The nanobody covered a mostly polar surface of its target, an aldehyde-activating protein from Alphaproteobacteria, formed by several strands and their neighboring loops.

Target sequence: MASHRASCQCGSLVLEADVDPDMVSVCNCRACQKRSGSPFGVGAFFRKDAVTITGARQSWVRRAASGREIQNQICPTCGTTLCWSGEMRPDHIGVPVGVLDTIVQEPARAVWASKKHPWVSFPADWPTYPENAPQRP

Starting nanobody: QVQLVESGGGLVQAGGSLRLSCAASGSFDSDSYMGWYRQAPGKQRELVAAIFSTGSTNYADSVKGRFTISRDNAKNTVYLQMNSLKPGDTAVYYCNLFGGVGDKLRTYWGQGTQVTVSS

Predicted complex (target, then binder):
């Protein structure tokens, strides 16, 4: 059985998952860039019922461009976004790969490439989409 | 300690209606999600409907237009109104909560309530 752990910068907010993620995806949309402070975000998506989050947290709810709800769990002490959930993948929790203490599989695709910085390149064999992939991330 | 108490299941003829209720004990963060899953014999548990913190809803394609999820926050209760029932809706229906109690945020499941739709 796989075991994964994520933590915020200060260590007070922790996520544990007892499965491998069903999917890892790169997202170039502006919201993912702003959340990560990076030219793109990379999310690992774990089944929600295999995840426990422990520690003080602040929820922040926003609407994606599609109108769908996205709820972020943020450490109130250090400001790290530890994970998110939402309508698009109601059975999953997204975890930024950068907060995981363990290594996960490589991304299955890159989405919202129409919003990426022109100097960003991904492996040529990755499926890359100008907006969402057909099987929504 | 979280407890989810389901009610409203039973036997109904095709075309009929049932209303499921699930009361959650305790006090939850306002960011909680609630929903209904179902599991038919020999099949995997599947999402039927979910209601999110803003009141937004999500439905499985197989029930869209026939089922309605709603939530009464004052009672910590989620409802599933099931209309135009078909024999294929026969399953055990489980209440589901993704919610915070104390410093933990995780998934909680009810014990399930049987729904049987006869032809």
């Amino acid at each position: 059985m796989a075991s994964h752990r994520a933590s915020c910068q200060c260590g007070s907010l922790v996520l544990e998952a007892d499965v491998d993620p069903d999917m890892v995806s790169v997202c170039n949309c502006r919201a993912c860039q702003k959340r990560s402070g990076s030219p793109f975000g990379v999310g690992a998506f774990f089944r929600k019922d295999a995840v426990t989050i422990t520690g003080a947290r602040q929820s922040w709810v926003r609407r994606a461009a599609s109108g769908r709800e996205i709820q972020n769990q943020i450490c109130p002490t250090c400001g790290t976004t530890l994970c998110w959930s939402g309508e698009m993948r109601p059975d999953h929790i997204g975890v930024p790969v950068g907060v995981l203490d363990t290594i996960v599989q490589e991304p299955a695709r890159a989405v919202w490439a129409s919003k990426k910085h022109p100097w960003v390149s991904f492996p040529a064999d990755w499926p890359t989409y100008p907006e969402n992939a057909p099987q929504r991330p | 300690q979280v407890q989810l108490v389901e009610s409203g299941g039973g036997l109904v003829q095709a075309g009929g209606s049932l209303r499921l209720s699930c009361a959650a004990s305790g006090s939850f963060d306002s960011d909680s999600y609630m929903g209904w899953y179902r599991q038919a014999p020999g099949k995997q548990r599947e999402l039927v409907a979910a209601i999110f913190s803003t009141g937004s809803t999500n439905y499985a394609d197989s029930v869209k237009g026939r089922f309605t999820i709603s939530r009464d926050n004052a009672k910590n209760t989620v409802y599933l109104q099931m209309n135009s029932l078909k024999p294929g809706d026969t399953a055990v229906y489980y209440c589901n909560l993704f919610g915070g109690v104390g410093d933990k945020l995780r998934t909680y499941w009810g014990q399930g309530t049987q729904v049987t739709v006869s032809s």

Residues are numbered sequentially along each chain, without an antibody numbering scheme. All structures and binding effects here were calculated, and none was measured.

At the start, the binder's CDR1 lay against target Arg57, Ser59 and Gln71, and its CDR2 against Arg63, Glu69, Glu87 and Pro90. CDR3 ran along the target from Lys48 to Arg57. Each step mutated the best design so far, and mutations were carried forward only where noted.

## Step 1: G100Q and K104W

With G100Q and K104W in CDR3, predicted affinity fell sharply. Binder Gly100 had grazed target Arg57, and Lys104 had hydrogen-bonded to target Thr54. The variant could not be placed reliably, so its contacts and each mutation's share of the loss were unknown.

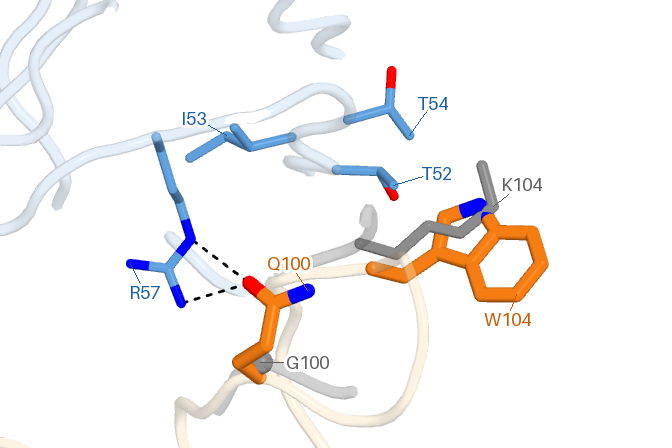
G100Q and K104W near target Ile53, Thr54 and Arg57, with old side chains gray, new ones orange and target residues blue. Only one of the repeated predictions is pictured each time, with dashes for its possible hydrogen bonds; the description keeps to bonds found in a majority of the models.

## Step 2: D103N

D103N in CDR3 was predicted to be harmless, though no improvement. Like aspartate, asparagine rested against target Gly55 and kept a backbone-to-backbone hydrogen bond with it, which needs no side-chain charge.

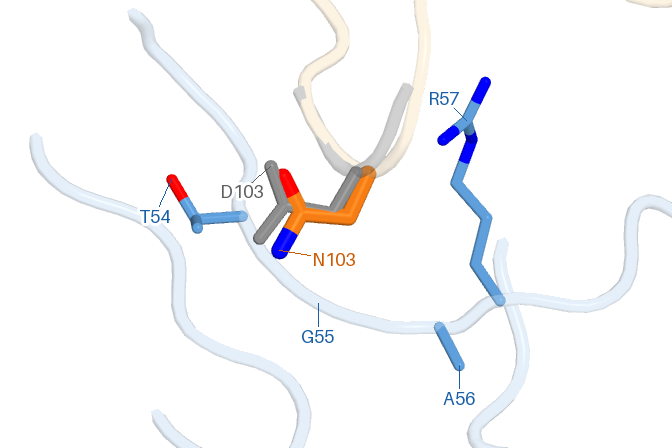
D103N beside target Thr54, Gly55, Ala56 and Arg57.

## Step 3: G100A and K104N

The CDR3 pair G100A and K104N ranked far lower. Binder Ala100 still brushed target Arg57, and Asn104 kept the hydrogen bond to target Thr54. Farther away, binder Tyr33 traded target Glu69, Gln71 and Ser85 for Pro90. The local contacts did not explain the loss.

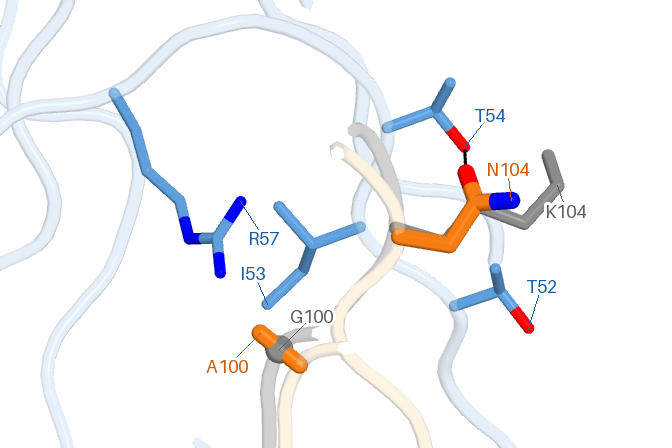
G100A and K104N near target Thr52, Ile53, Thr54 and Arg57.

## Step 4: F52L

The modelled interaction got weaker with F52L in CDR2. The phenylalanine had lain against target Glu69, Glu87 and Pro90, whereas leucine reached only Glu69. A broad ring probably covered this patch better than a smaller, branched side chain.

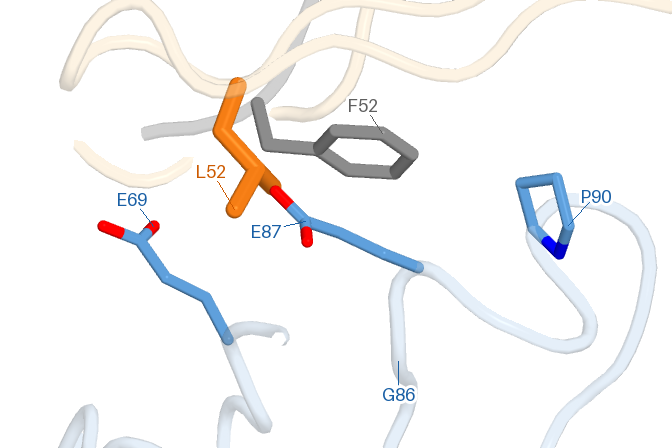
F52L among target Glu69, Gly86, Glu87 and Pro90.

## Step 5: G102W

G102W in CDR3 was predicted to be very harmful. Tryptophan, like glycine, only skimmed target Arg57, while binder Asp31 and Tyr33 lost some of their contacts. The loop may have needed glycine's flexibility or small size.

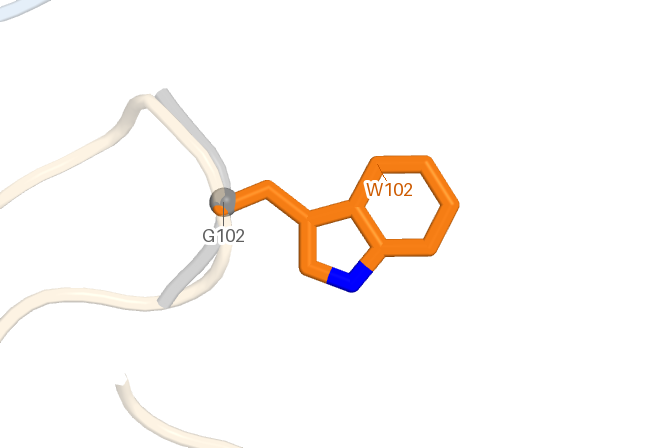
G102W, with no target residue near enough to be drawn.

## Step 6: S56Y and G100S

Predicted affinity fell when S56Y in CDR2 was combined with G100S in CDR3. Binder Ser56 had hydrogen-bonded to target Arg63 and Glu87; tyrosine instead leaned on Arg68 and Glu87. Binder Ser100 gained a hydrogen bond to target Arg57, but binder Asp29 lost its salt bridge to that arginine. Either mutation could have been responsible.

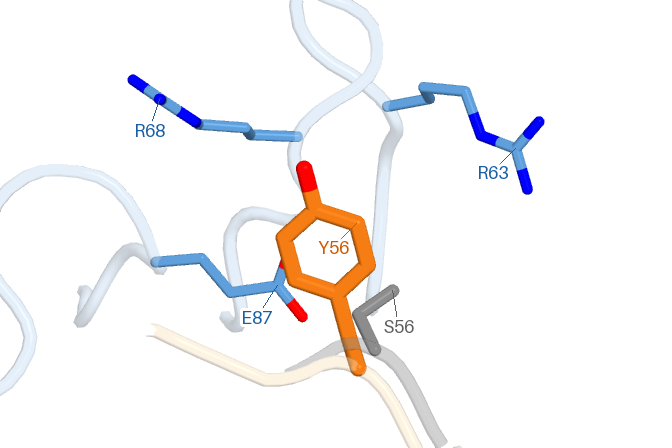
S56Y near target Arg63, Arg68 and Glu87.

## Step 7: S53R and G100Y

A design with S53R in CDR2 and G100Y in CDR3 ranked much lower. Binder Ser53 had hydrogen-bonded to target Glu69 and Gln71, and Gly100 had lain at the edge of target Arg57. No trustworthy binding arrangement emerged. Crowding was plausible, since both replacements were far larger.

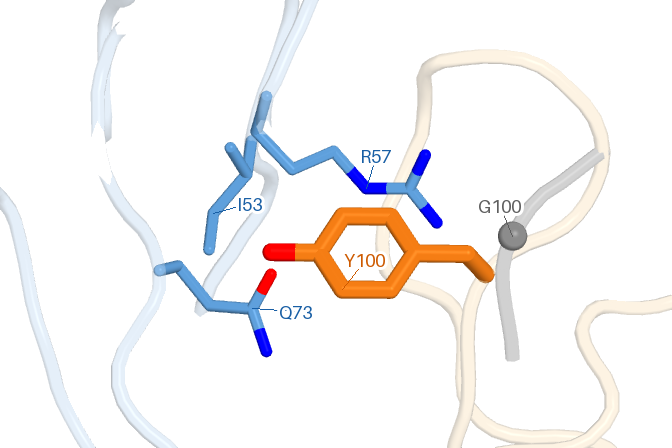
G100Y near target Ile53, Arg57 and Gln73.

## Step 8: S56W

S56W in CDR2 weakened the modelled interaction. Like tyrosine earlier, tryptophan lay against target Arg68 and Glu87 and gave up serine's hydrogen bonds to Arg63 and Glu87. Made alone, this mutation suggested that the charged patch suited a small polar group better than a ring.

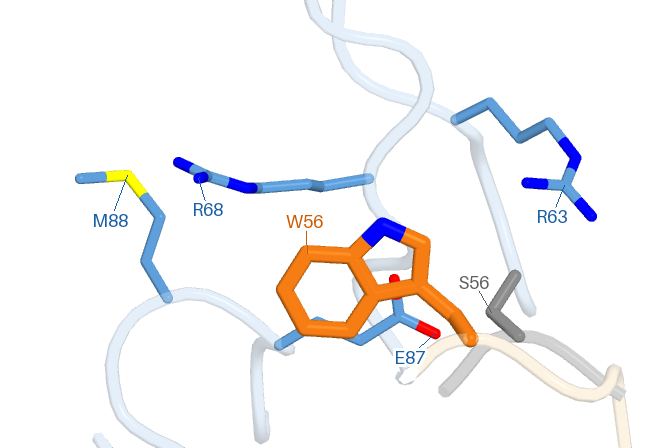
S56W near target Arg63, Arg68, Glu87 and Met88.

## Step 9: L105R

After L105R in CDR3, predicted affinity dropped steeply. Leucine had nestled against target Ile53, Arg57 and Gln73. Arginine kept the backbone hydrogen bond to Ile53, but lost Gln73 and brought a positive charge close to Arg57. Repulsion was a likely cause.

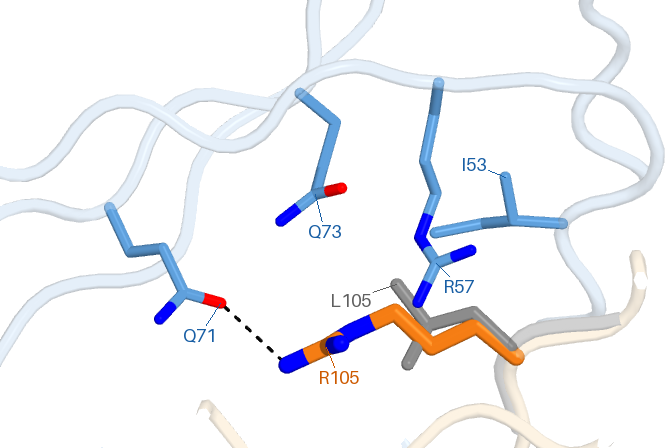
L105R among target Ile53, Arg57, Gln71 and Gln73.

## Step 10: F98V

F98V in CDR3 was predicted to be strongly harmful. The ring had rested on target Lys48 and Ile93, and the valine variant had no dependable placement. Valine is also hydrophobic, but was probably too short to fill that space.

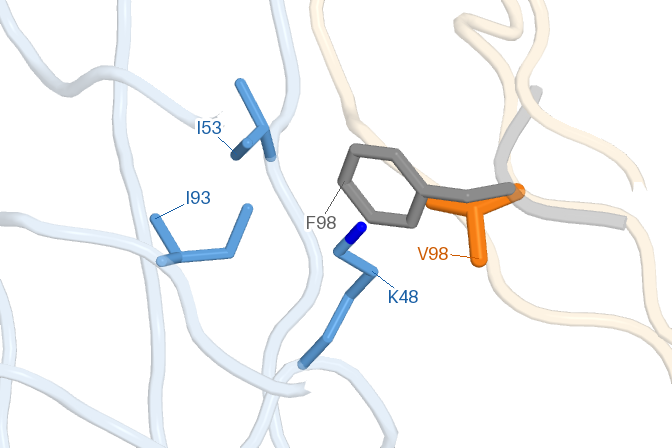
F98V laid onto the earlier design's pose, with target Lys48, Ile53 and Ile93.

## Step 11: D29Y

D29Y in CDR1 ranked lower. Aspartate's salt bridge to target Arg57 gave way to a glancing contact from tyrosine. Binder Asp31 formed its own salt bridge to Arg57, but lost its backbone hydrogen bond to target Gln71, and apparently did not compensate.

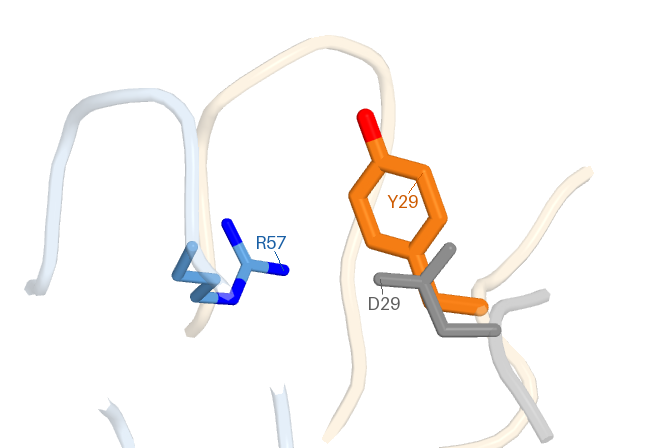
D29Y beside target Arg57.

## Step 12: G100Y and T107E

The modelled interaction became much weaker with G100Y and T107E in CDR3. Binder Thr107 had hydrogen-bonded to the backbone of target Lys48 and touched Asp49. The variant's position was too uncertain to read contacts. Glutamate might have repelled Asp49, or tyrosine might have crowded the loop near target Arg57.

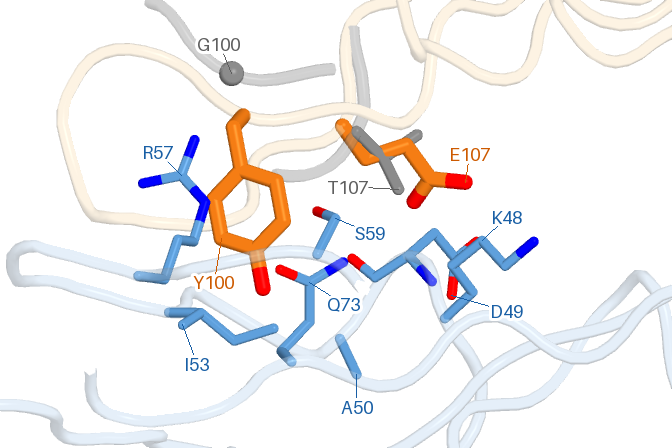
G100Y and T107E laid onto the earlier design's pose, with target Lys48, Asp49, Ile53 and Arg57.

## Step 13: D103G

Predicted affinity was essentially unchanged by D103G in CDR3. Glycine lost the snug fit against target Gly55 but kept the backbone hydrogen bond, suggesting that the main chain mattered most. Binder Tyr33 also lost target Glu69 and Gln71, so that shift, common in poorer variants, did not always signal harm.

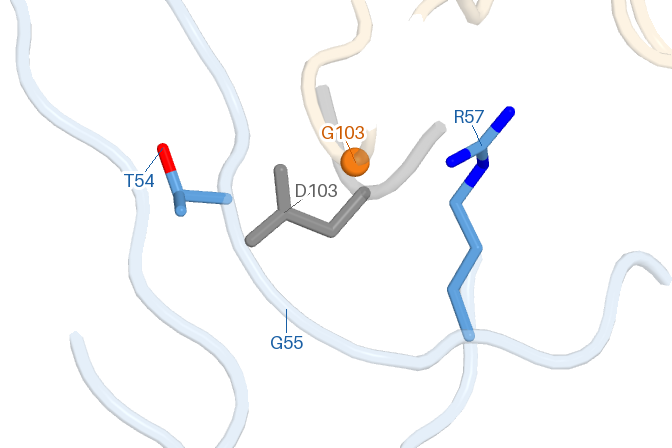
D103G beside target Thr54, Gly55 and Arg57.

## Step 14: G102F

G102F in CDR3 was predicted to be harmful. Phenylalanine stayed at the fringe of target Arg57, as glycine had, and binder Asp31 and Tyr33 again lost contacts. The penalty was smaller than for tryptophan, consistent with a loop that tolerated bulk poorly.

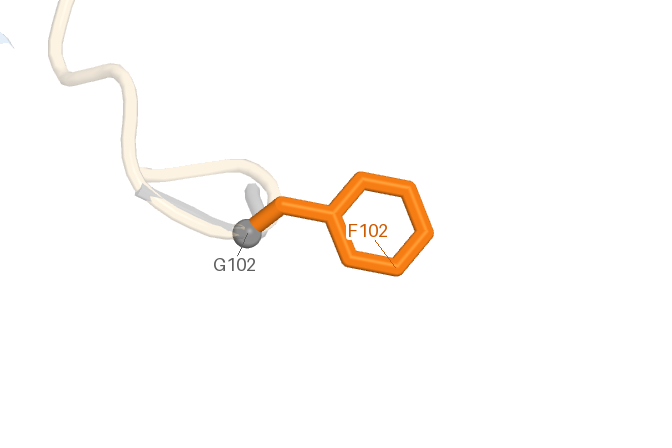
G102F, with no target residue close enough to appear.

## Step 15: Y33I and K104I

With Y33I in CDR1 and K104I in CDR3, predicted affinity rose. Binder Tyr33 had hydrogen-bonded to target Glu69 and Ser85, whereas isoleucine only brushed Lys48, Gln71 and Ser85. Binder Ile104 gave up lysine's hydrogen bond to target Thr54 and lightly touched Thr52 and Ile53.

Elsewhere, binder Asp31 gained a salt bridge to target Arg57, binder Ala50 met target Pro90, and binder Ser56 replaced Ser53 as a hydrogen-bond partner of target Glu69. Binder Tyr37 lost its hydrogen bond to target Asp91, and binder Phe52 left Pro90. The gain may have come from this resettling, but neither mutation could be credited alone. Both were carried forward in the new best design so far.

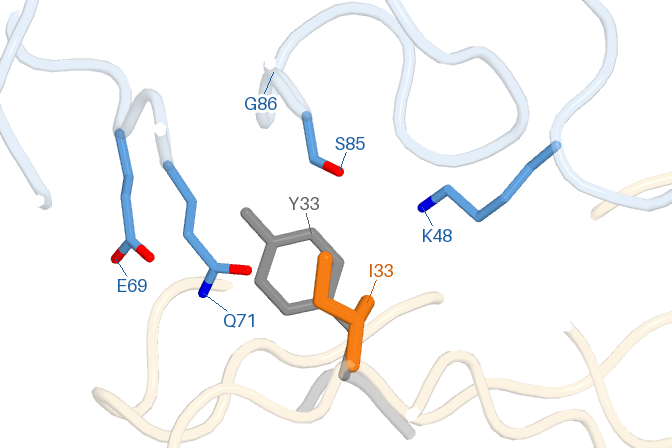
Y33I near target Lys48, Glu69, Gln71 and Ser85.

## Step 16: D31S

D31S in CDR1 ranked about level with the best design so far. Aspartate had made a salt bridge to target Arg57 and hydrogen bonds to Ser59, Gln71 and Gln73, while serine only grazed them. The contacts did not explain why losing so much cost so little.

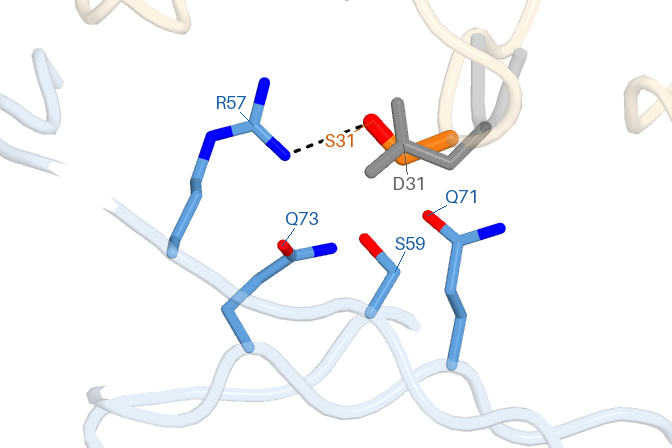
D31S near target Arg57, Ser59, Gln71 and Gln73.

## Step 17: F98D

Predicted affinity fell heavily with F98D in CDR3. The ring that had covered target Lys48 and Ile93 was gone, and no credible placement was found. Although aspartate could in principle pair with lysine, this result and the valine one both pointed to a need for nonpolar bulk.

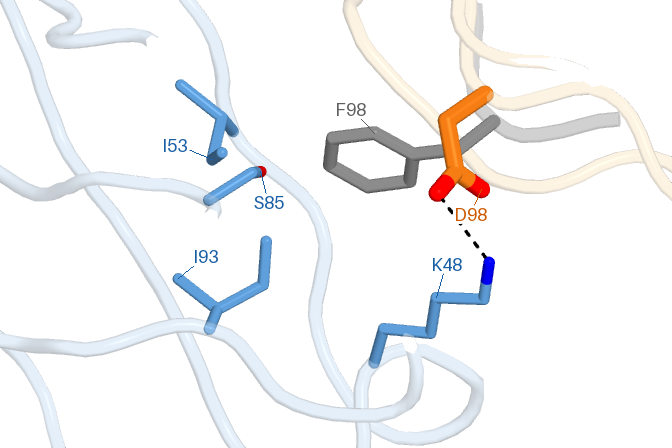
F98D near target Lys48, Ile53, Ser85 and Ile93.

## Step 18: D103N

D103N in CDR3, now alongside Ile33 and Ile104, strengthened the modelled interaction. Asparagine kept aspartate's backbone hydrogen bond and contact with target Gly55, and binder Phe52 gained contact with target Ser85. The local contacts offered no explanation, but the same mutation had made no difference in step 2, so its value seemed to depend on the surrounding sequence. It was carried forward.

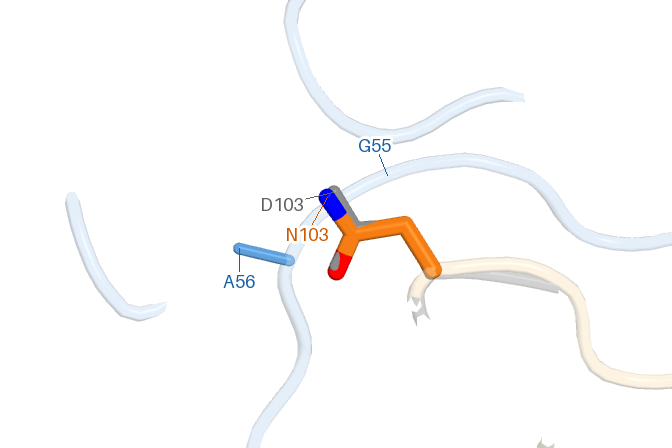
D103N beside target Gly55 and Ala56.

## What the predictions favored

The best design overall carried Y33I, D103N and K104I. It ranked far higher than the start, and its interface was predicted with confidence.

Final nanobody: QVQLVESGGGLVQAGGSLRLSCAASGSFDSDSIMGWYRQAPGKQRELVAAIFSTGSTNYADSVKGRFTISRDNAKNTVYLQMNSLKPGDTAVYYCNLFGGVGNILRTYWGQGTQVTVSS

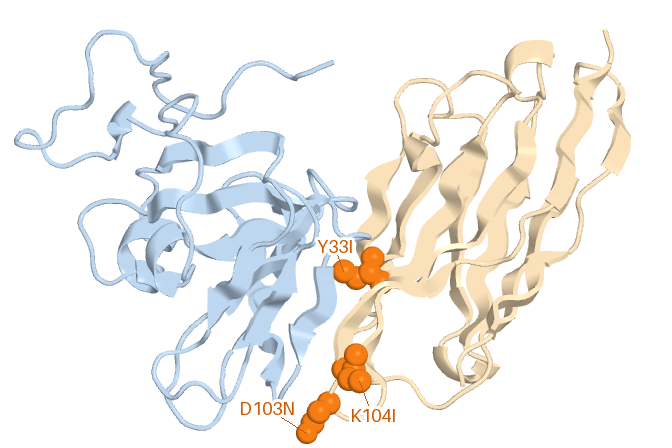
The final complex, with the target pale blue, the binder pale orange and side chains that differ from the start as orange spheres.

The predictions favored large nonpolar side chains at the binder's main packing sites: Phe98 against target Lys48 and Ile93, Phe52 across Glu69 and Glu87, and Leu105 against Ile53, Arg57 and Gln73. They also favored an acid at binder position 29, paired with target Arg57, and a small polar residue at position 56, which ended up bonded to target Glu69.

CDR3 held target Ile53 and Gly55 through backbone hydrogen bonds, leaving latitude at binder position 103, where asparagine ultimately did best. Isoleucines at binder positions 33 and 104 were favored as a pair, while Asp31 was replaceable by serine.

The changes to avoid, by these predictions, were shrinking Phe52 or Phe98, placing a positive charge at position 105 beside target Arg57, and putting aromatic rings at binder positions 29, 56 or 102. Keeping Gly100 also looked prudent: every design that replaced it ranked lower, although it was never mutated alone.